A nanobody against an anti-sigma factor antagonist

A loop tyrosine is the only aromatic residue in this site, which is otherwise mostly helical and mixes small, aliphatic and charged side chains. The target is an anti-sigma factor antagonist from an unclassified Candidatus Omnitrophota bacterium, and the binder is a nanobody. Nothing here was measured: all structures and outcomes come from structure prediction.

Target sequence: MKIRQSDINGIKVLDVEGDVNMDNSQELRAVLKQLVKDGVKKLLVDLSGSNYIDSSCLATFIEMRKKMNEIDGNIYISSVSGKVKGIFEVSKVDTLFKIFSSKKEALEQI

Starting nanobody: QVQLQESGGGLVQAGGSLRLSCAASGNPVSDLDMGWYRQAPGKEREFVAAIFIEGIILYADSVKGRFTISRDNAKNTVYLQMNSLKPEDTAVYYCASDLYDYWGQGTQVTVSS

The predicted pose of the binder on its target:
């Protein structure tokens, strides 16, 4: 798994490449925690490069949503595959997040 | 501010069951996201299960269908019911609140083949 960070129009963008599983989910978690500590108010996580995320990743997203809300920020998700979309829906985690079909759409609406 | 104490670990044969308890003090468990993590020797700590204040419950794929997380607000305690245990479940199990902010000291679970 690789994570690329960028800043686009005041939005912190994380591009996640590769599957997120229990062997590497701590790396994503560490990046997200640091961004909240840094006071990032607008965070977009793009999953176009990922075909699978595990429950540890979902738990991390829920926790980061809460930490972002405490600082009046937001976390958004884009480009989920059909399998990843199903994982969100079965767990009902999709009810907690604004999920965009693409990074471009997200950046235009945030 | 939140203090967590795990109990219920031990030695069990493969296929057996254990129930872990996490007693909380300082805050009601109903106001906390609560989770279980485990660490085997020489490995990094890994997610096992979580119960969120919104009512969402998540499990790691390796334990789904075998483990059940629950909470008892009257006892201020979170449980992990572990069934159909396997040797690969051997680890120190930690209770945590808000996923990372407060940790217990851990309880050892050893599953013999």
């Amino acid at each position: 798994m690789k994570i690329r960070q960028s800043d686009i129009n005041g939005i912190k963008v994380l591009d996640v490449e590769g599957d997120v599983n229990m062997d590497n989910s701590q790396e994503l978690r560490a990046v997200l925690k640091q961004l909240v500590k840094d006071g990032v108010k607008k965070l977009l996580v793009d999953l176009s490069g990922s075909n699978y995320i595990d429950s540890s990743c979902l738990a991390t997203f829920i926790e980061m949503r809460k930490k972002m809300n405490e600082i009046d920020g937001n976390i958004y998700i884009s480009s989920v595959s059909g399998k990843v979309k199903g994982i969100f829906e079965v767990s009902k985690v999709d009810t907690l997040f604004k999920i965009f079909s693409s990074k471009k759409e997200a950046l235009e609406q945030i | 501010q939140v203090q967590l104490q795990e109990s219920g670990g031990g030695l069990v044969q493969a296929g057996g069951s254990l129930r872990l308890s996490c007693a909380a003090s300082g805050n009601p468990v109903s106001d906390l996201d609560m989770g279980w993590y485990r660490q085997a020797p020489g490995k990094e700590r890994e997610f096992v299960a979580a119960i969120f204040i919104e009512g969402i419950i998540l499990y790691a794929d390796s334990v789904k269908g075998r483990f059940t997380i629950s909470r008892d607000n009257a006892k201020n305690t979170v449980y992990l019911q572990m069934n159909s245990l396997k040797p690969e479940d051997t680890a120190v199990y930690y209770c945590a609140s808000d996923l990372y902010d407060y940790w217990g000291q851990g309880t050892q679970v050893t599953v013999s083949s």

Numbering runs sequentially along each chain and follows no antibody scheme. At the outset, the nanobody's CDR2 lies across the target's Leu58, Ala59, Ile62, Val93 and Leu96, while CDR3 meets Arg29, Glu63 and Lys67. Each mutant is made from the working design, the best so far, and compared with it.

We begin with Y59H in CDR2, where the binder's tyrosine hydrogen-bonds through its backbone to the target's Ser55. The prediction is essentially unchanged, and the working design stays as it is. Histidine keeps the bond, as one might expect of a main-chain contact.

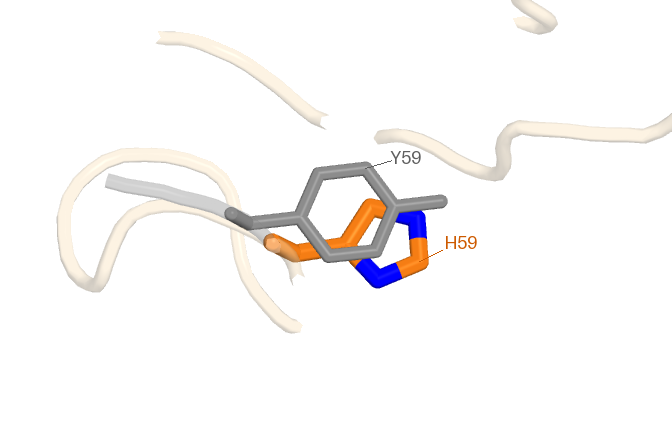
Close-up of Y59H, with no target residue near enough to be drawn; in the close-ups the old side chain is gray, the new one orange and the target blue. Only one of the repeated predictions is pictured each time, with dashes for its possible hydrogen bonds; the text follows the consensus of the predictions, so the two can differ.

L58A shortens the neighboring CDR2 leucine, which rests against the target's own Leu58 and Ala59. The mutant ranks worse. It has no reliable pose to inspect, but a methyl group probably leaves this hydrophobic contact underfilled.

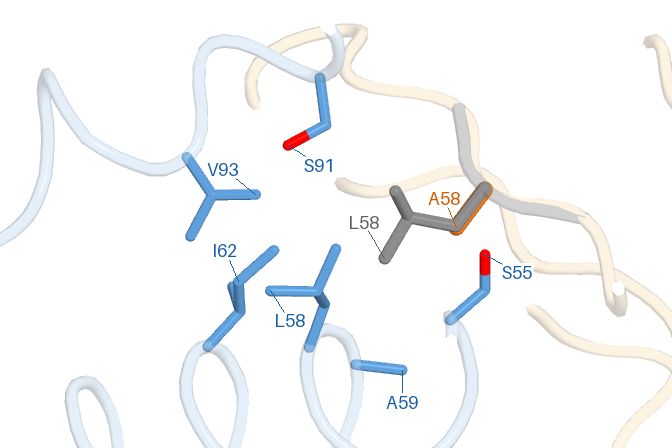
L58A overlaid on the earlier pose, with target Leu58, Ala59 and Ile62.

F52V/I56K changes two CDR2 residues: Phe52 lies on the target's Ala59 and Ile62, and Ile56 on its Ile62, Val93 and Leu96. The pair comes out far behind in the prediction, with no convincing placement on the target. Losing the ring and putting a charge against aliphatic side chains could each be costly, and we cannot separate them.

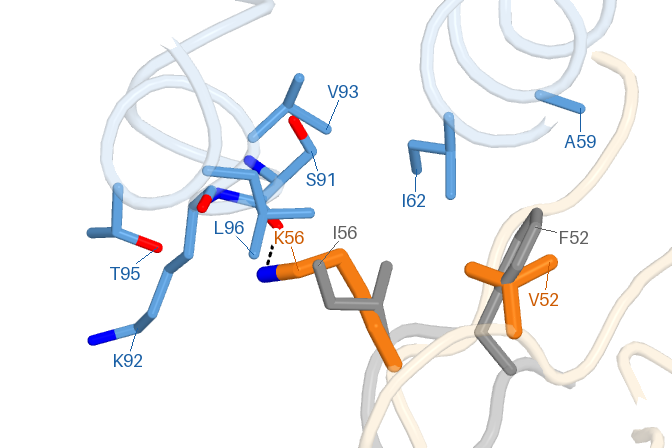
F52V/I56K near target Ala59, Ile62, Val93 and Leu96.

In CDR3, L99A trims a leucine that contacts the target's Ala59 and Glu63. The modelled interface improves, and this becomes the working design. Alanine sits against Glu63 and Lys67, and the binder's Asp101 is no longer close to the like-charged Glu63. The smaller residue may let the loop settle in a way that eases that repulsion.

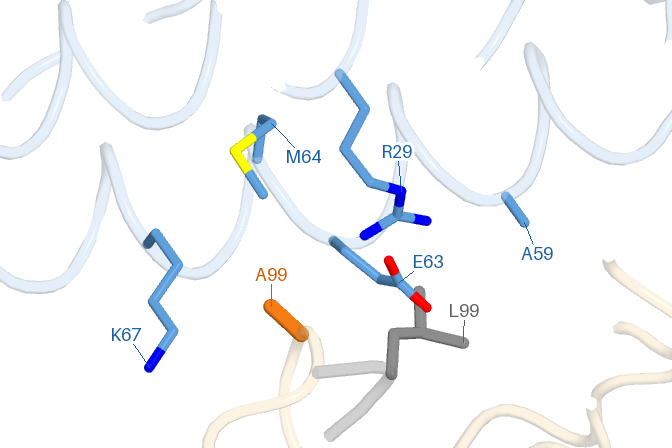
L99A near target Ala59, Glu63 and Lys67.

L58I/Y59E alters both the binder leucine on the target's Leu58 and Ala59 and the tyrosine whose backbone bonds to Ser55. The calculation strongly disfavors it, and the pose is uncertain. Isoleucine branches closer to the backbone and may fit poorly, though the new acid could equally be responsible.

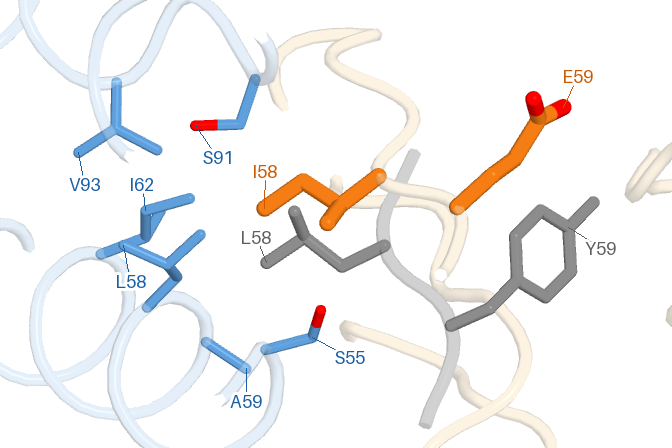
L58I/Y59E near target Ser55, Leu58 and Ala59.

D101N neutralizes a CDR3 aspartate that forms a salt bridge with the target's Lys67. The result is a poorer predicted binder. Asparagine only grazes the lysine, and since the two side chains are similar in size, the charge is probably what counts.

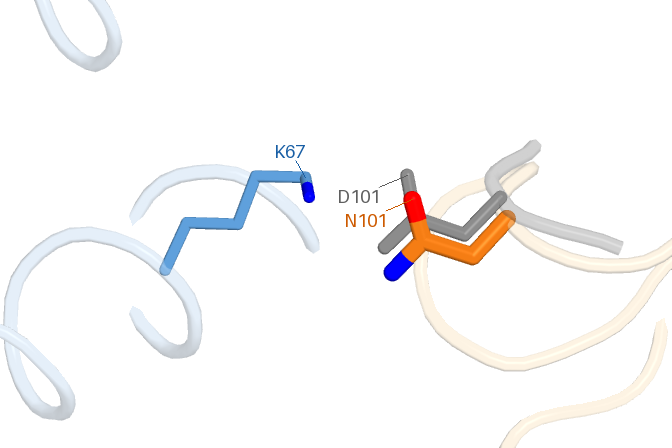
D101N beside target Lys67.

I56L swaps the binder isoleucine on the target's Ile62, Val93 and Leu96 for its isomer. This ranks far worse, and the model cannot place the nanobody with confidence. With size and hydrophobicity barely altered, the likely cause is shape, either in the packing itself or in how the branched residue holds the loop.

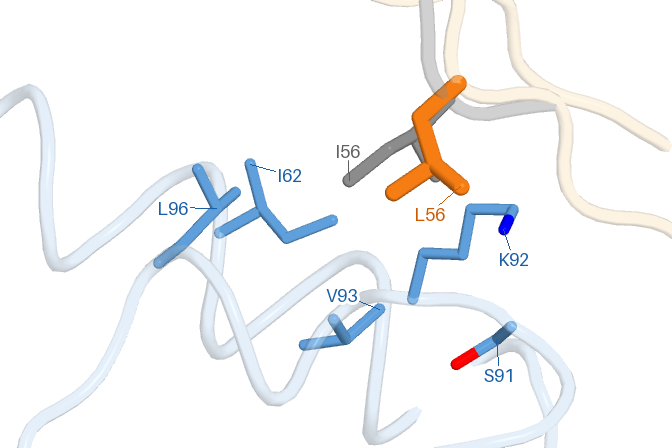
I56L overlaid on the earlier pose, with target Ile62, Val93 and Leu96.

Y100E replaces a CDR3 tyrosine that lies against the target's Arg29 and hydrogen-bonds to it. The mutant comes out ahead in the prediction and is carried forward with L99A. Glutamate forms salt bridges with Arg29 and Lys33, suggesting that ion pairs serve this charged patch better than a ring does.

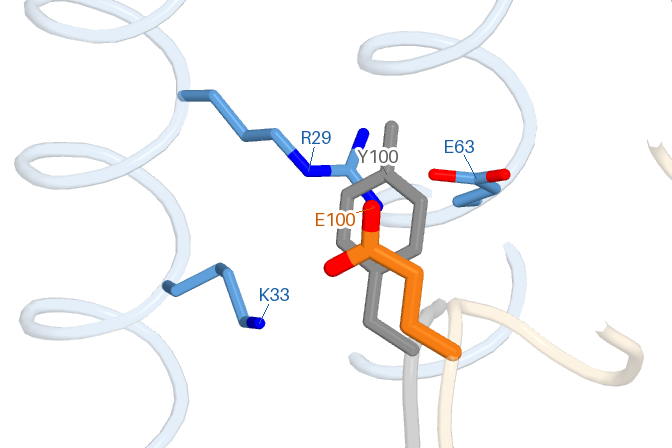
Y100E near target Arg29, Lys33 and Glu63.

F52W/A99P enlarges the binder's ring on the target's Ala59 and Ile62 and puts proline in place of the alanine against Glu63. The modelled interface deteriorates sharply, leaving no dependable pose. Tryptophan may be too big, or proline may distort CDR3; this mutant cannot tell us which.

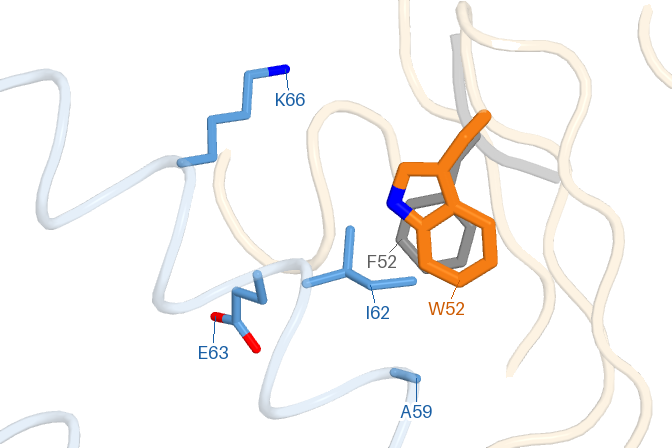
F52W near target Ala59, Ile62, Glu63 and Lys66.

I56Y puts an aromatic residue where the binder's isoleucine now touches the target's Lys92 as well as Ile62, Val93 and Leu96. It is a much poorer predicted binder. No trustworthy pose emerges, but taken with the leucine result, it suggests a spot closely fitted to isoleucine.

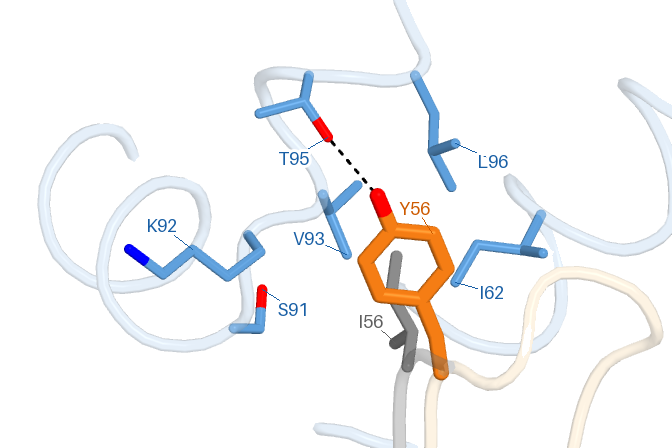
I56Y near target Ile62, Lys92, Val93 and Leu96.

With L58V, the binder leucine on the target's Leu58 and Ala59 loses a carbon and branches earlier. The mutant falls far behind in the prediction. Valine contacts Ser55 instead, and the target's Lys66 loses its salt bridges to the binder's Asp33 and Glu54 while gaining one to Asp98. Such distant changes suggest that the leucine helps seat the whole nanobody.

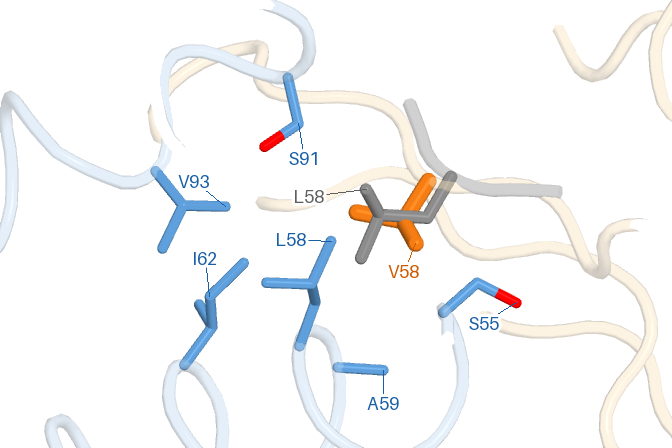
L58V near target Ser55, Leu58 and Ala59.

L58Y offers the same target pair, Leu58 and Ala59, a larger side chain in place of the binder's leucine. It is heavily disfavored by the calculation and yields no settled pose. As smaller residues also rank worse, the contact seems to depend on leucine's particular size and shape.

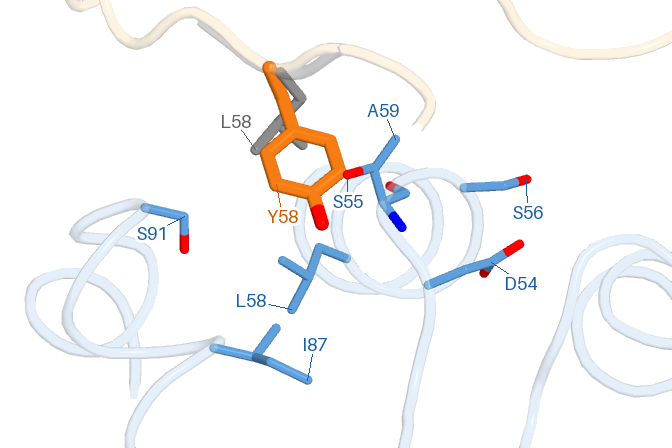
L58Y overlaid on the earlier pose, with target Ser55, Leu58 and Ala59.

A99Q lengthens the CDR3 alanine that sits against the target's Glu63. This mutant ranks worse. Glutamine still touches Glu63, so the contacts do not explain the loss, although alanine's advantage over both leucine and glutamine hints that space is limited.

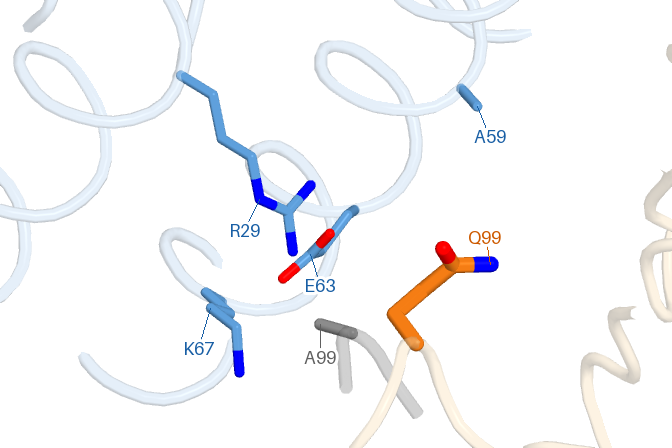
A99Q near target Ala59, Glu63 and Lys67.

I53T/E100R changes a CDR2 isoleucine that just brushes the target's Lys66 and reverses the charge of the glutamate paired with Arg29 and Lys33. The calculation favors the pair, and both mutations join the working design. Thr53 hydrogen-bonds to Lys66. Arg100 bridges to the target's Glu63 and lies against Arg29 despite their like charges, while the binder's Ala99 gains a backbone hydrogen bond to Arg29 and contact with Lys67. With both acidic and basic partners nearby, position 100 can apparently use either charge, but neither mutation can be credited alone.

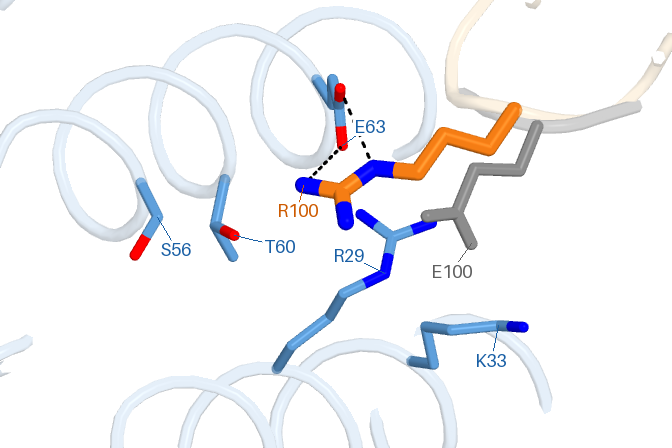
E100R near target Arg29, Lys33 and Glu63.

L58Q/A99R replaces the binder leucine on the target's Leu58 and Ala59, along with the alanine now contacting Arg29, Glu63 and Lys67. The mutant ranks much worse, and its pose cannot be trusted. A polar amide on a hydrophobic patch and a long side chain in a seemingly tight space are both plausible causes.

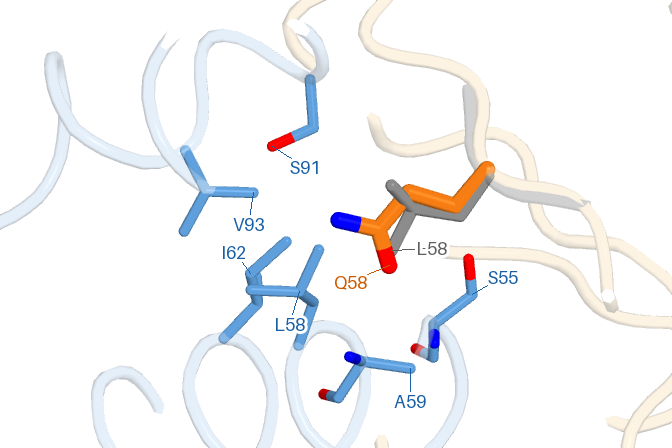
L58Q overlaid on the earlier pose, with target Leu58, Ala59 and Ile62.

Y59D/R100I changes the binder tyrosine bonded through its backbone to the target's Ser55 and the arginine that meets Glu63 and Arg29. The modelled interface deteriorates greatly. Asp59 keeps the backbone bond, but Ile100 has no salt bridge and scarcely reaches Arg29, and Ala99 loses contact with the target's Lys67. The weakened CDR3 contacts are a likely cause, though the aspartate may contribute.

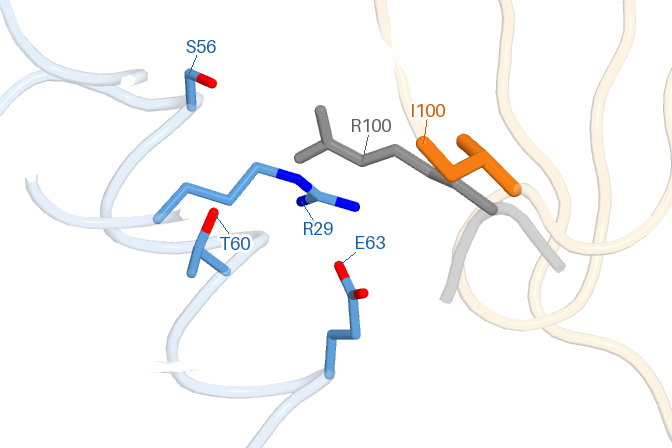
R100I near target Arg29, Thr60 and Glu63.

The best design overall is therefore I53T/L99A/Y100R. It ranks far better than the starting nanobody, and its interface is predicted with confidence.

Final nanobody: QVQLQESGGGLVQAGGSLRLSCAASGNPVSDLDMGWYRQAPGKEREFVAAIFTEGIILYADSVKGRFTISRDNAKNTVYLQMNSLKPEDTAVYYCASDARDYWGQGTQVTVSS

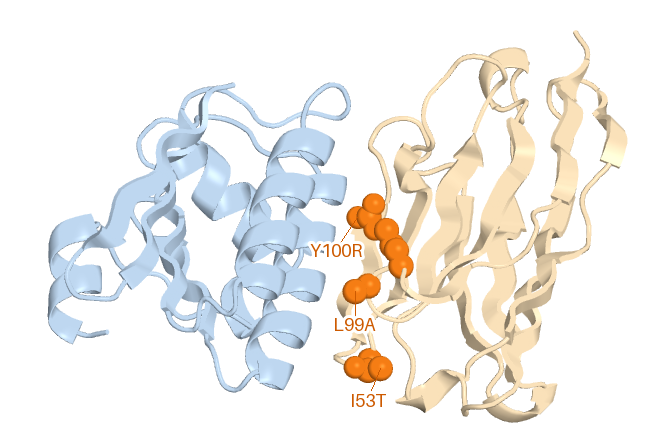
The final complex, with the target pale blue, the binder pale orange and the side chains that differ from the start as orange spheres.

The predictions favor a closely fitted hydrophobic center bordered by polar partners. In the binder, keep Leu58 on the target's Leu58 and Ala59, and Ile56 on its Ile62, Val93 and Leu96; even similar aliphatic replacements are disfavored. Phe52 is also best retained, although it was only changed alongside other residues. The binder's Phe47, Asp33, Glu54 and Asp61 were never varied, but in the model they supply packing around the target's Ser55, salt bridges to Arg65 and Lys66, and a hydrogen bond to the lone aromatic, Tyr52.

Around that center, the calculation prefers a small residue at binder position 99 and an acid at 101 facing the target's Lys67. Position 100 does best with a side chain that can form a salt bridge, the top design pairing arginine there with a threonine at 53 that bonds to the target's Lys66. Position 59 binds through its backbone and accepts histidine, though both mutants with an acid there fare poorly. The changes to avoid, on these predictions, are reshaping the hydrophobic CDR2 contacts, adding bulk at 99 and removing the charge at 101.